# Designing a minibinder for an SRPBCC family protein

How does a small helical protein cover a greasy surface that is also studded with positive charges? That is the problem posed by this SRPBCC family protein from Rhodobacterales. Its helices and strands present aromatic rings, methionines and other nonpolar side chains alongside several arginines, so a binder has both shape and charge to accommodate.

Target sequence: MEFTTQQDIDAPSEFVFECLSDFQSFEKAALRRGADVQRVDNLAELGLGARWDVAFSFRGKSRDVSVELVEFAPSDKAAYRASGQGIEAVMGIELVPMSRSRTRMVTTVGMEAKTLSARLLLQSMKLAKGQIGKRFDGMMGDYAKQLGKRHAKRSA

The starting minibinder, 64 residues long: MTKKERAKKKVVKLFDDLFDELEKFSKDGDDVALPLFYFIFFLETLGDIIKEVADDEDIKEAFE

Computed backbone of the complex, before any changes:
């Protein structure tokens, strides 16, 4: 099962990638929401193979997820692998410079079922793929607009 | 309305409700790496939907 969206951002690809790879801000935002984020790799610097364990409460349940950075090419692309709930998922983000000040962000989420229940879920999602894809596109679009605004403020 | 159309309607509702909660939850942060945040929370909360799908007769019957 795969979803793909494209978003045009009024910012250079270098700026967009800096925002996407600002994991300190991610860790702080997670902490403010009561999430426990721990780096569990032994890397001296952020890069390929970075891993986080994230624990949080949502909808009244304790939840745990592990995430690994499996592709990391600055200003070009990054990919994250996570598994949970009988699903293995990969989110890939590719940046395409459209000009010096405009970037196309292509985001793809692929999911594979590892259990019978997860397989039923993914089959069910196929029935509503168009509607689910629309929500995914909307959320990425909101992020893309936010990045454009952030860049404009920095450049003012 | 067919069994498949009923199942689709239920699945759409389940996901719309999940996305509504995810969007509200994420709005408490503004300069975070939002795609990774959505990815993590979306994946983990699919477990809630798995349970509802597994127990729904209309959805199960749509797949034989």
């Amino acid at each position: 099962m795969e979803f793909t969206t494209q978003q045009d951002i009024d910012a250079p690809s270098e700026f967009v990638f800096e925002c996407l790879s600002d994991f300190q801000s991610f860790e702080k935002a997670a902490l403010r929401r009561g999430a426990d984020v721990q780096r569990v790799d032994n890397l001296a610097e952020l890069g390929l193979g970075a891993r986080w364990d994230v624990a949080f409460s949502f909808r009244g349940k304790s939840r745990d997820v592990s995430v690994e950075l499996v592709e990391f090419a600055p200003s070009d692309k990054a990919a994250y692998r996570a598994s949970g709930q009988g699903i293995e998922a990969v989110m890939g983000i590719e940046l395409v410079p459209m000009s010096r000040s405009r970037t196309r962000m292509v985001t793809t989420v692929g999911m594979e079922a590892k259990t019978l229940s997860a397989r039923l879920l993914l089959q069910s999602m196929k029935l509503a793929k168009g509607q689910i894809g629309k929500r995914f596109d909307g959320m990425m679009g909101d992020y893309a607009k936010q990045l454009g605004k952030r860049h404009a403020k920095r450049s003012a | 309305m067919t069994k498949k159309e009923r199942a689709k309607k239920k699945v759409v509702k389940l996901f719309d409700d999940l996305f509504d909660e995810l969007e509200k939850f994420s709005k408490d942060g503004d300069d975070v790496a939002l795609p990774l945040f959505y990815f993590i929370f979306f994946l983990e909360t699919l477990g809630d939907i798995i349970k509802e799908v597994a127990d729904d007769e209309d959805i199960k019957e749509a797949f034989e």

All structures and binding outcomes here are computed, with none measured in the lab. Each design makes one swap in the binder and is compared with the running best, which at first is the starting sequence.

Design 1. V32P changes a binder loop residue that only grazes the target's S25 and Y143. Predicted affinity increases, and the swap is carried forward. The proline nestles against target C19, D22, S25 and R150, with a backbone hydrogen bond to Y143. Its ring restricts the backbone, which may hold the loop in a shape that suits this patch.

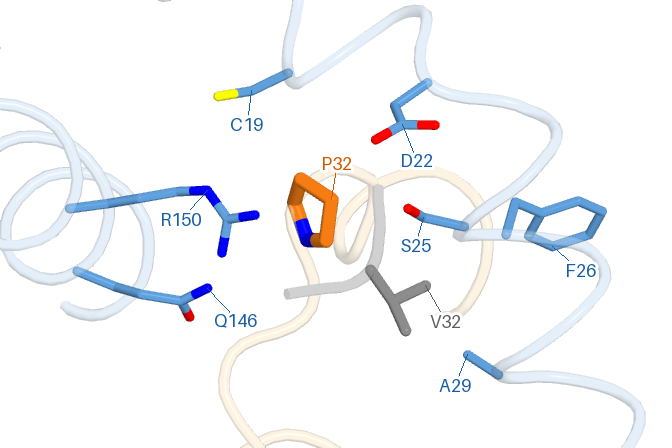
V32P, with the old side chain in gray, the new one in orange, and target residues including C19, D22, S25 and R150 in blue. Throughout, dashed lines are the polar contacts of just the one model drawn; the text counts only contacts that most of the models share.

Design 2. E44R reverses a charge in the binder's second helix, where glutamate lies against target F56, R63 and V65. Predicted affinity increases, making this the running best. Arginine keeps contact with F56 and R63 and hydrogen-bonds to the target backbone at F56 and K61. Those bonds plausibly outweigh the cost of placing a positive charge beside R63.

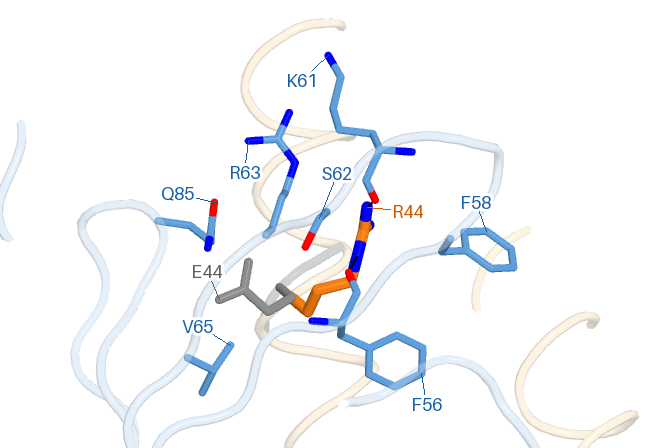
E44R beside target F56, K61, R63 and V65.

Design 3. R44P replaces that arginine, with its bonds to the target backbone at F56 and K61. The result is a decrease in predicted affinity, so arginine stays. Proline touches target F56, R63 and V65 but cannot donate hydrogen bonds. Losing them is a likely cause, and proline may also strain the helix.

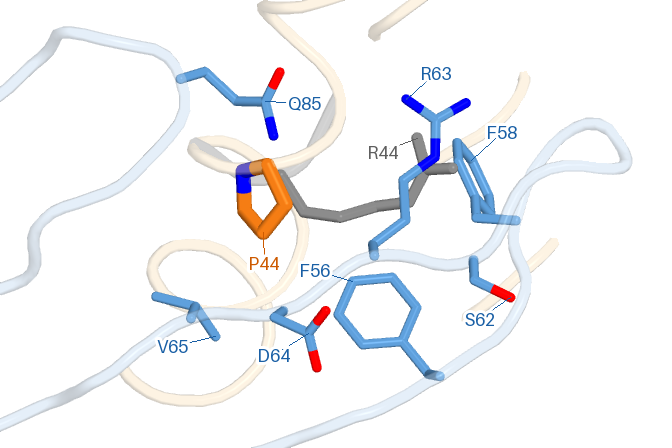
R44P with target F56, R63 and V65.

Design 4. V12I enlarges a first-helix residue that rests on target A128 and Q131. Predicted affinity is essentially unchanged, and valine is retained. Isoleucine meets the same partners, so its extra carbon seems to add little.

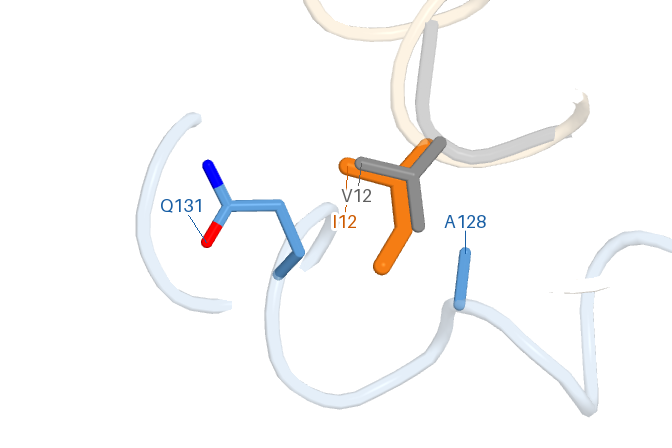
V12I next to target A128 and Q131.

Design 5. P35W puts a bulky aromatic ring in the second helix, where proline contacts target L20, M91, M140 and Y143. Predicted affinity holds steady, and the swap is set aside. Tryptophan reaches target Y80 and I93 and hydrogen-bonds to the backbone of L20. However, it gives up M140, and binder F39 loses target V109, so gains and losses may cancel.

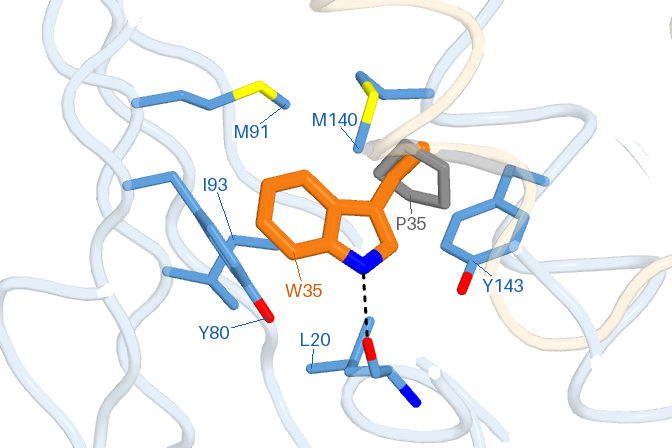
P35W among target L20, Y80, M91, I93 and Y143.

Design 6. K4R exchanges positive residues early in the first helix, where lysine leans on target L127. With no real change in predicted affinity, lysine stays. Arginine makes the same contact, and a leucine offers nothing for its extra hydrogen-bond donors to pair with.

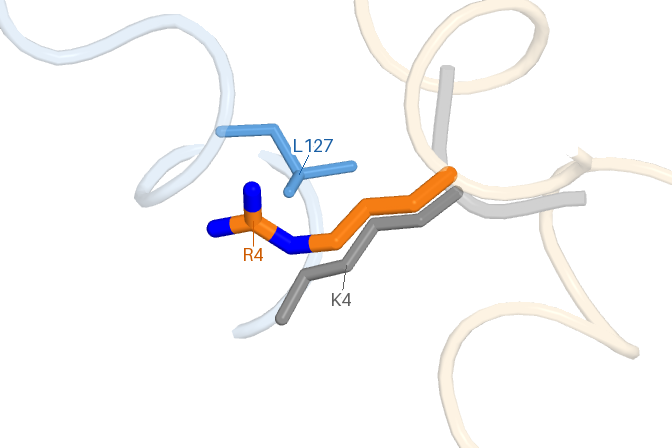
K4R alongside target L127.

Design 7. I40L moves the branch point of a second-helix side chain that touches target F26, V54 and V67. Predicted affinity stays level, and isoleucine is kept. Leucine trades V54 for V65 on the target, apparently an even exchange of nonpolar surface.

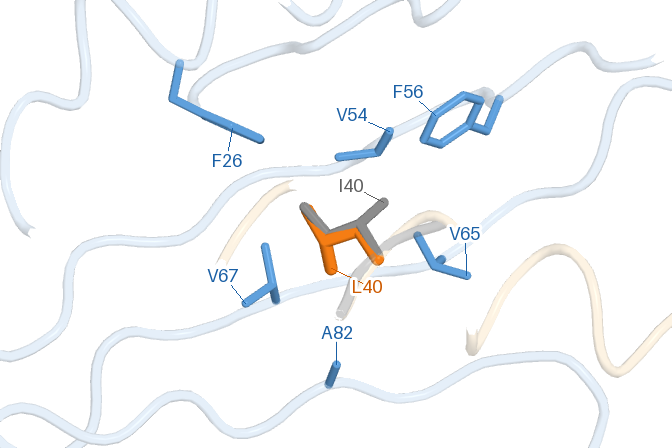
I40L amid target F26, V54, V65 and V67.

Design 8. E23K flips the charge of a first-helix glutamate that forms a salt bridge with target R135 and touches M139. Predicted affinity hardly moves, and the running best stands. Lysine has no lasting contact with the target. Binder D16 and D20 also pair with R135, which may make this bridge dispensable.

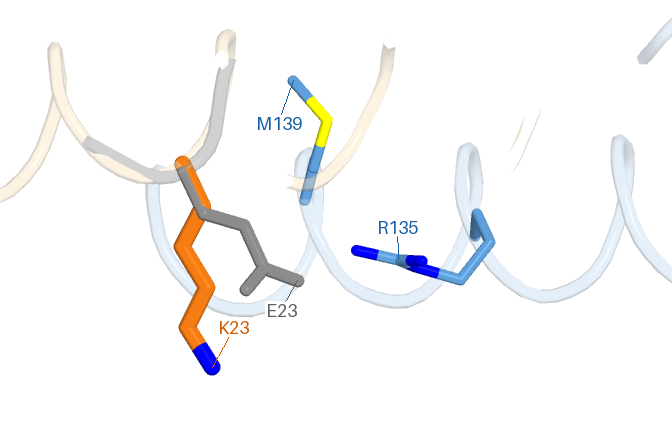
E23K with target R135 and M139.

Design 9. V53I adds a carbon to a second-helix residue resting against target L120. This leaves predicted affinity about the same, so valine remains. Isoleucine also reaches target L121, while binder I50 loses target S117, suggesting that packing shifts without improving.

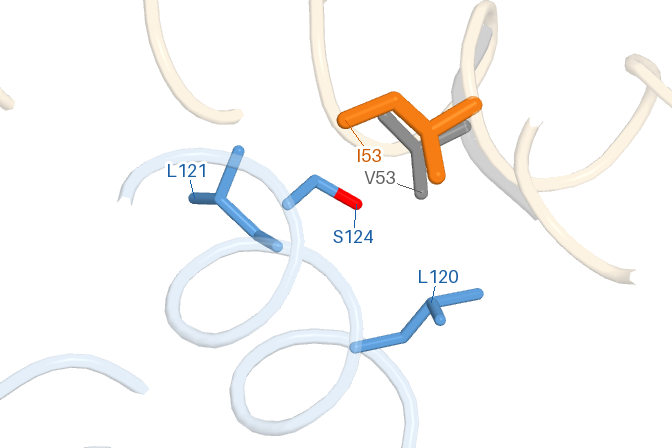
V53I near target L120, L121 and S124.

Design 10. P35I places a branched side chain where the binder's proline meets target L20, M91, M140 and Y143. Predicted affinity is little changed, and proline stays. Isoleucine keeps those partners and adds I93, but binder D30 loses its hydrogen bond to target Q146, and binder F39 loses target V109. The position seems to accept nonpolar residues of quite different sizes.

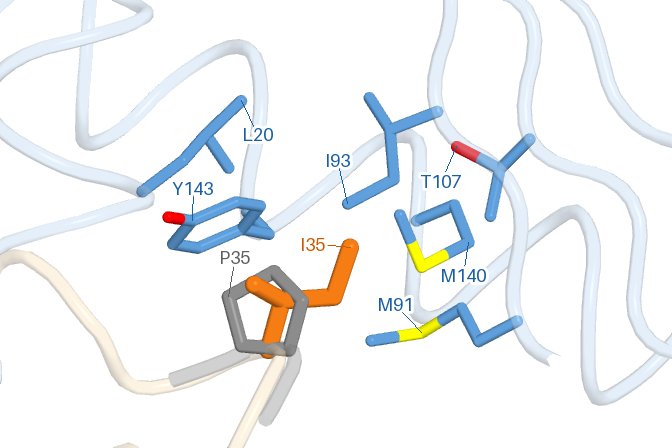
P35I among target L20, M91, I93, M140 and Y143.

Design 11. F39L removes a second-helix ring that spreads across the target's strands at Y80, A82, A89, V90, M91 and V109. Predicted affinity comes out about even, and the swap is not adopted. Leucine retains only A82 and M91, so the ring's full reach appears not to be essential.

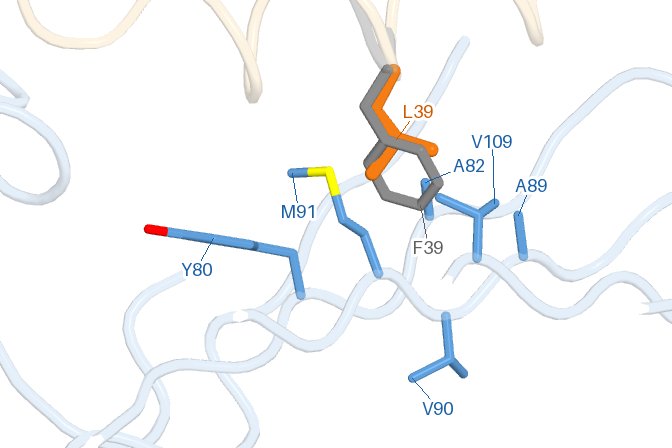
F39L facing target Y80, A82, A89, V90, M91 and V109.

Design 12. F39M substitutes a flexible chain for the same ring, on the same patch of target strands. Here predicted affinity decreases, and phenylalanine is kept. Methionine touches target Y80, A82, A89 and M91, more of the patch than leucine does, so contacts alone do not explain the result. One possibility is that its flexible chain costs more to fix in place.

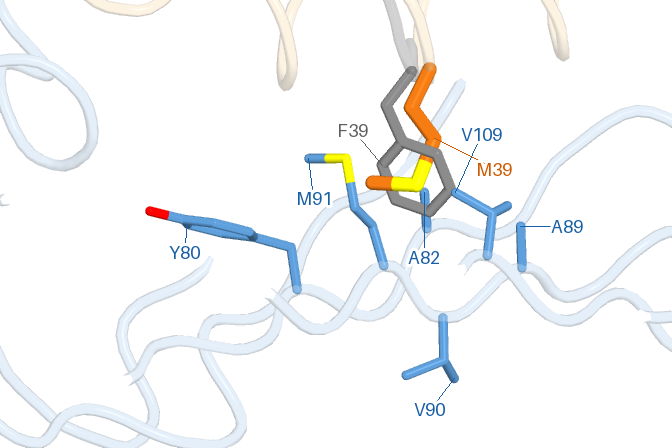
F39M with target Y80, A82, A89 and M91.

Design 13. G29A adds a methyl group to a loop glycine that just brushes target R33. No clear shift in predicted affinity follows, and glycine remains. Alanine only skims target R33 and Q146, probably burying little surface, and binder D30 loses its hydrogen bond to Q146.

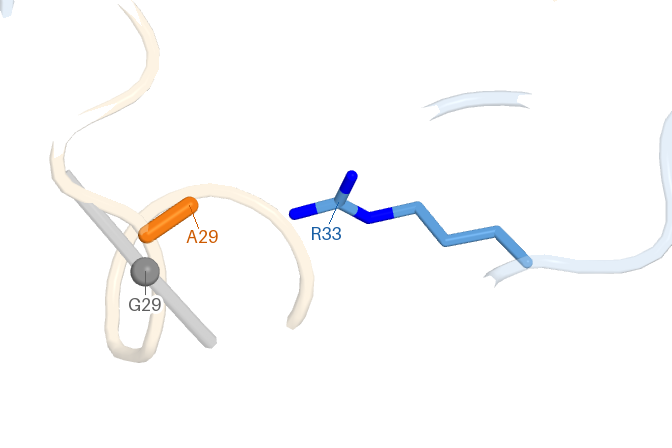
G29A near target R33.

Design 14. D28E lengthens an acidic residue at the end of the first helix, where it forms a salt bridge with target R33. Predicted affinity is much as before, so aspartate stays. Glutamate keeps the bridge and also lies along R33, suggesting that either length can deliver the charge.

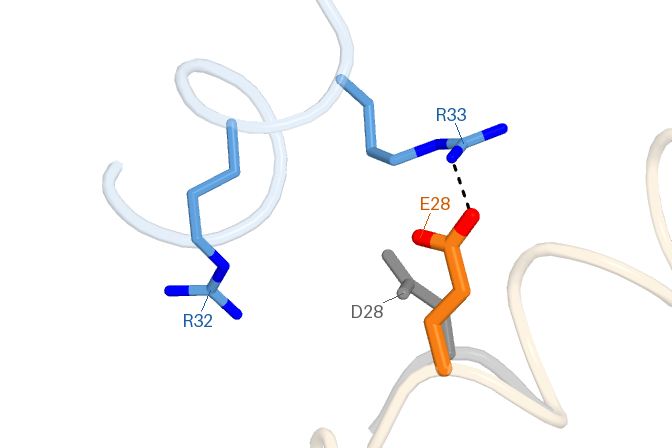
D28E beside target R32 and R33.

Design 15. F37M replaces a second-helix ring that contacts target F26, A30, R33 and F56. The design roughly matches the running best in predicted affinity and does not replace it. Methionine loses F56 and picks up A29, while binder I40 now reaches F56. This repacking may compensate for the missing ring.

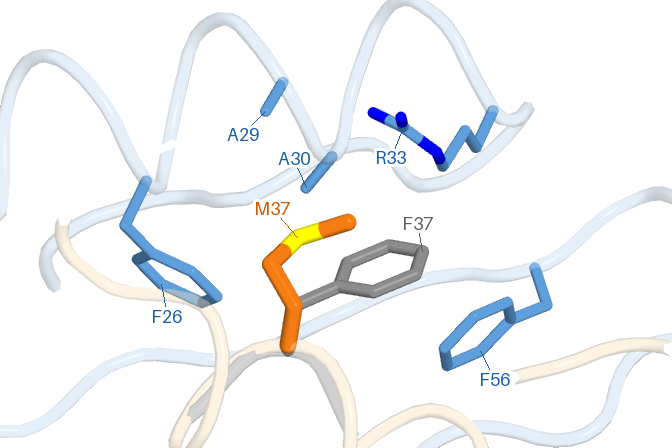
F37M amid target F26, A29, A30, R33 and F56.

Design 16. V11H brings a polar ring to the first helix, where valine sits against target S124. Predicted affinity decreases, and valine is retained. Histidine hydrogen-bonds to S124, but binder F15 loses target L121, and binder D28 and D30 lose their polar links to target R33 and Q146. The larger side chain may nudge the binder out of position, costing more than the new bond returns.

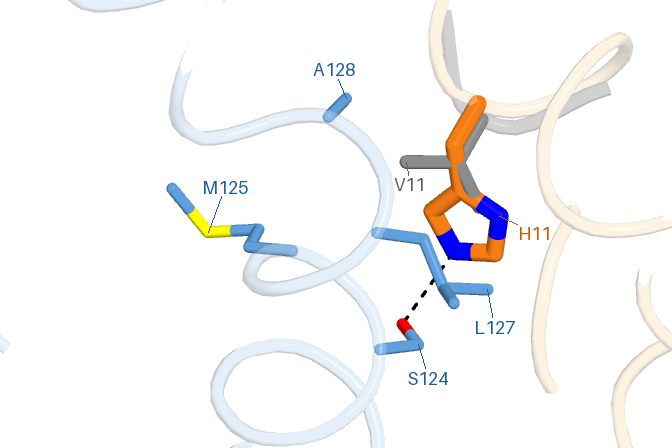
V11H next to target S124, M125, L127 and A128.

Design 17. L36W enlarges a second-helix residue tucked against target F23, F26 and Y80. Little happens to predicted affinity, and leucine stays. Tryptophan adds target A78, M91 and I93 and a hydrogen bond to the backbone of L20. It gives up F23, and binder L43 and D30 lose their links to target V65 and Q146, which may offset the gains.

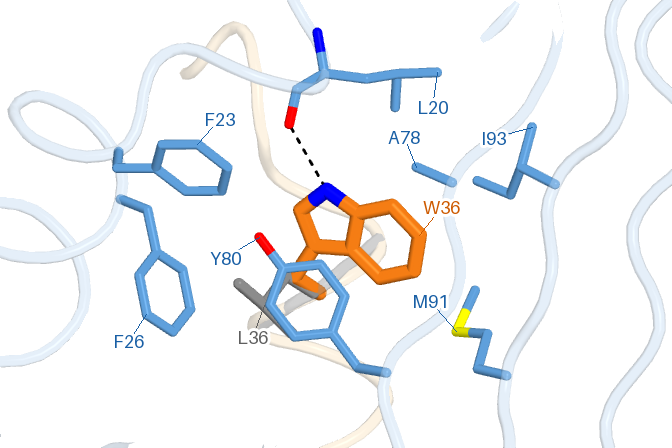
L36W among target L20, F23, F26, Y80 and M91.

Design 18. F41K puts a charge in place of a second-helix ring lying against target F56 and F58. Predicted affinity shows no appreciable change, and the swap is left behind. Lysine still touches F56, presumably through its hydrocarbon stem. Binder R44 gains a salt bridge to target D64 while binder E21 loses one to target R59, perhaps a balanced trade.

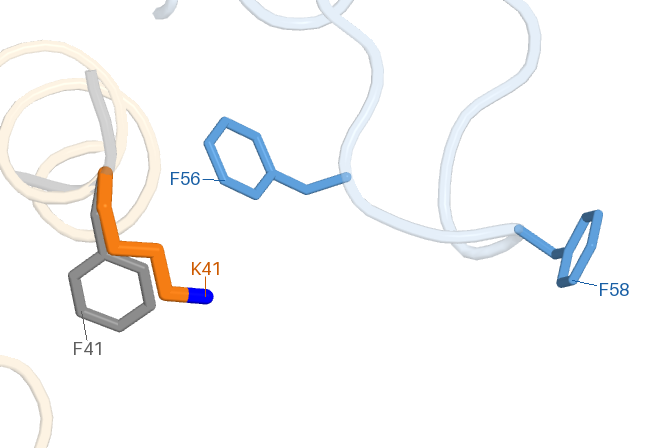
F41K beside target F56 and F58.

The best design overall is design 2, which carries V32P and E44R. Its predicted affinity is far higher than that of the starting binder, and its interface is modelled with confidence.

Final sequence: MTKKERAKKKVVKLFDDLFDELEKFSKDGDDPALPLFYFIFFLRTLGDIIKEVADDEDIKEAFE

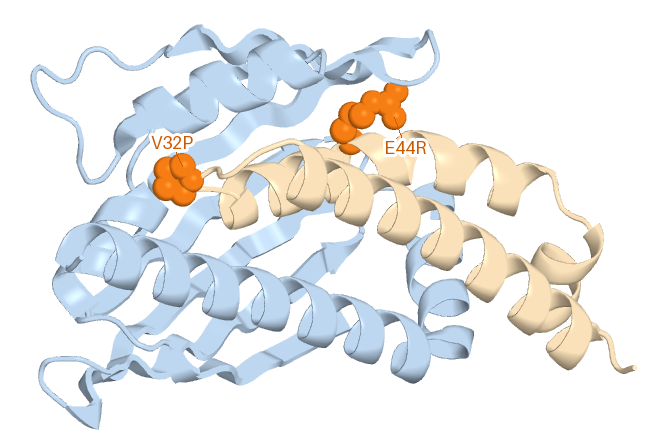
The final complex, with the target in pale blue, the binder in pale orange, and the V32P and E44R side chains as orange spheres.

So what does this target want? The predictions favor a nonpolar second helix, with binder positions 35, 36, 37, 39, 40 and 43 covering the target's strands and neighboring helices. Other hydrophobic residues are tolerated at 35, 36, 37 and 40, though extra bulk at 35 or 36 brings no predicted gain. Position 39 does better with phenylalanine or leucine than with methionine. Binder F15, F19 and F63 add aromatic packing in the models, but no swap tests them.

Around that core, the predictions favor proline at binder position 32, fitted against target C19, D22 and S25, and arginine at 44, reaching the target backbone at F56 and K61. Acidic binder residues such as D16, D20, D28 and D30 pair with the target's arginines, although the bridge from E23 can be spared. A compact valine suits position 11. The choices to avoid, by these predictions, are histidine at 11, methionine at 39 and proline at 44.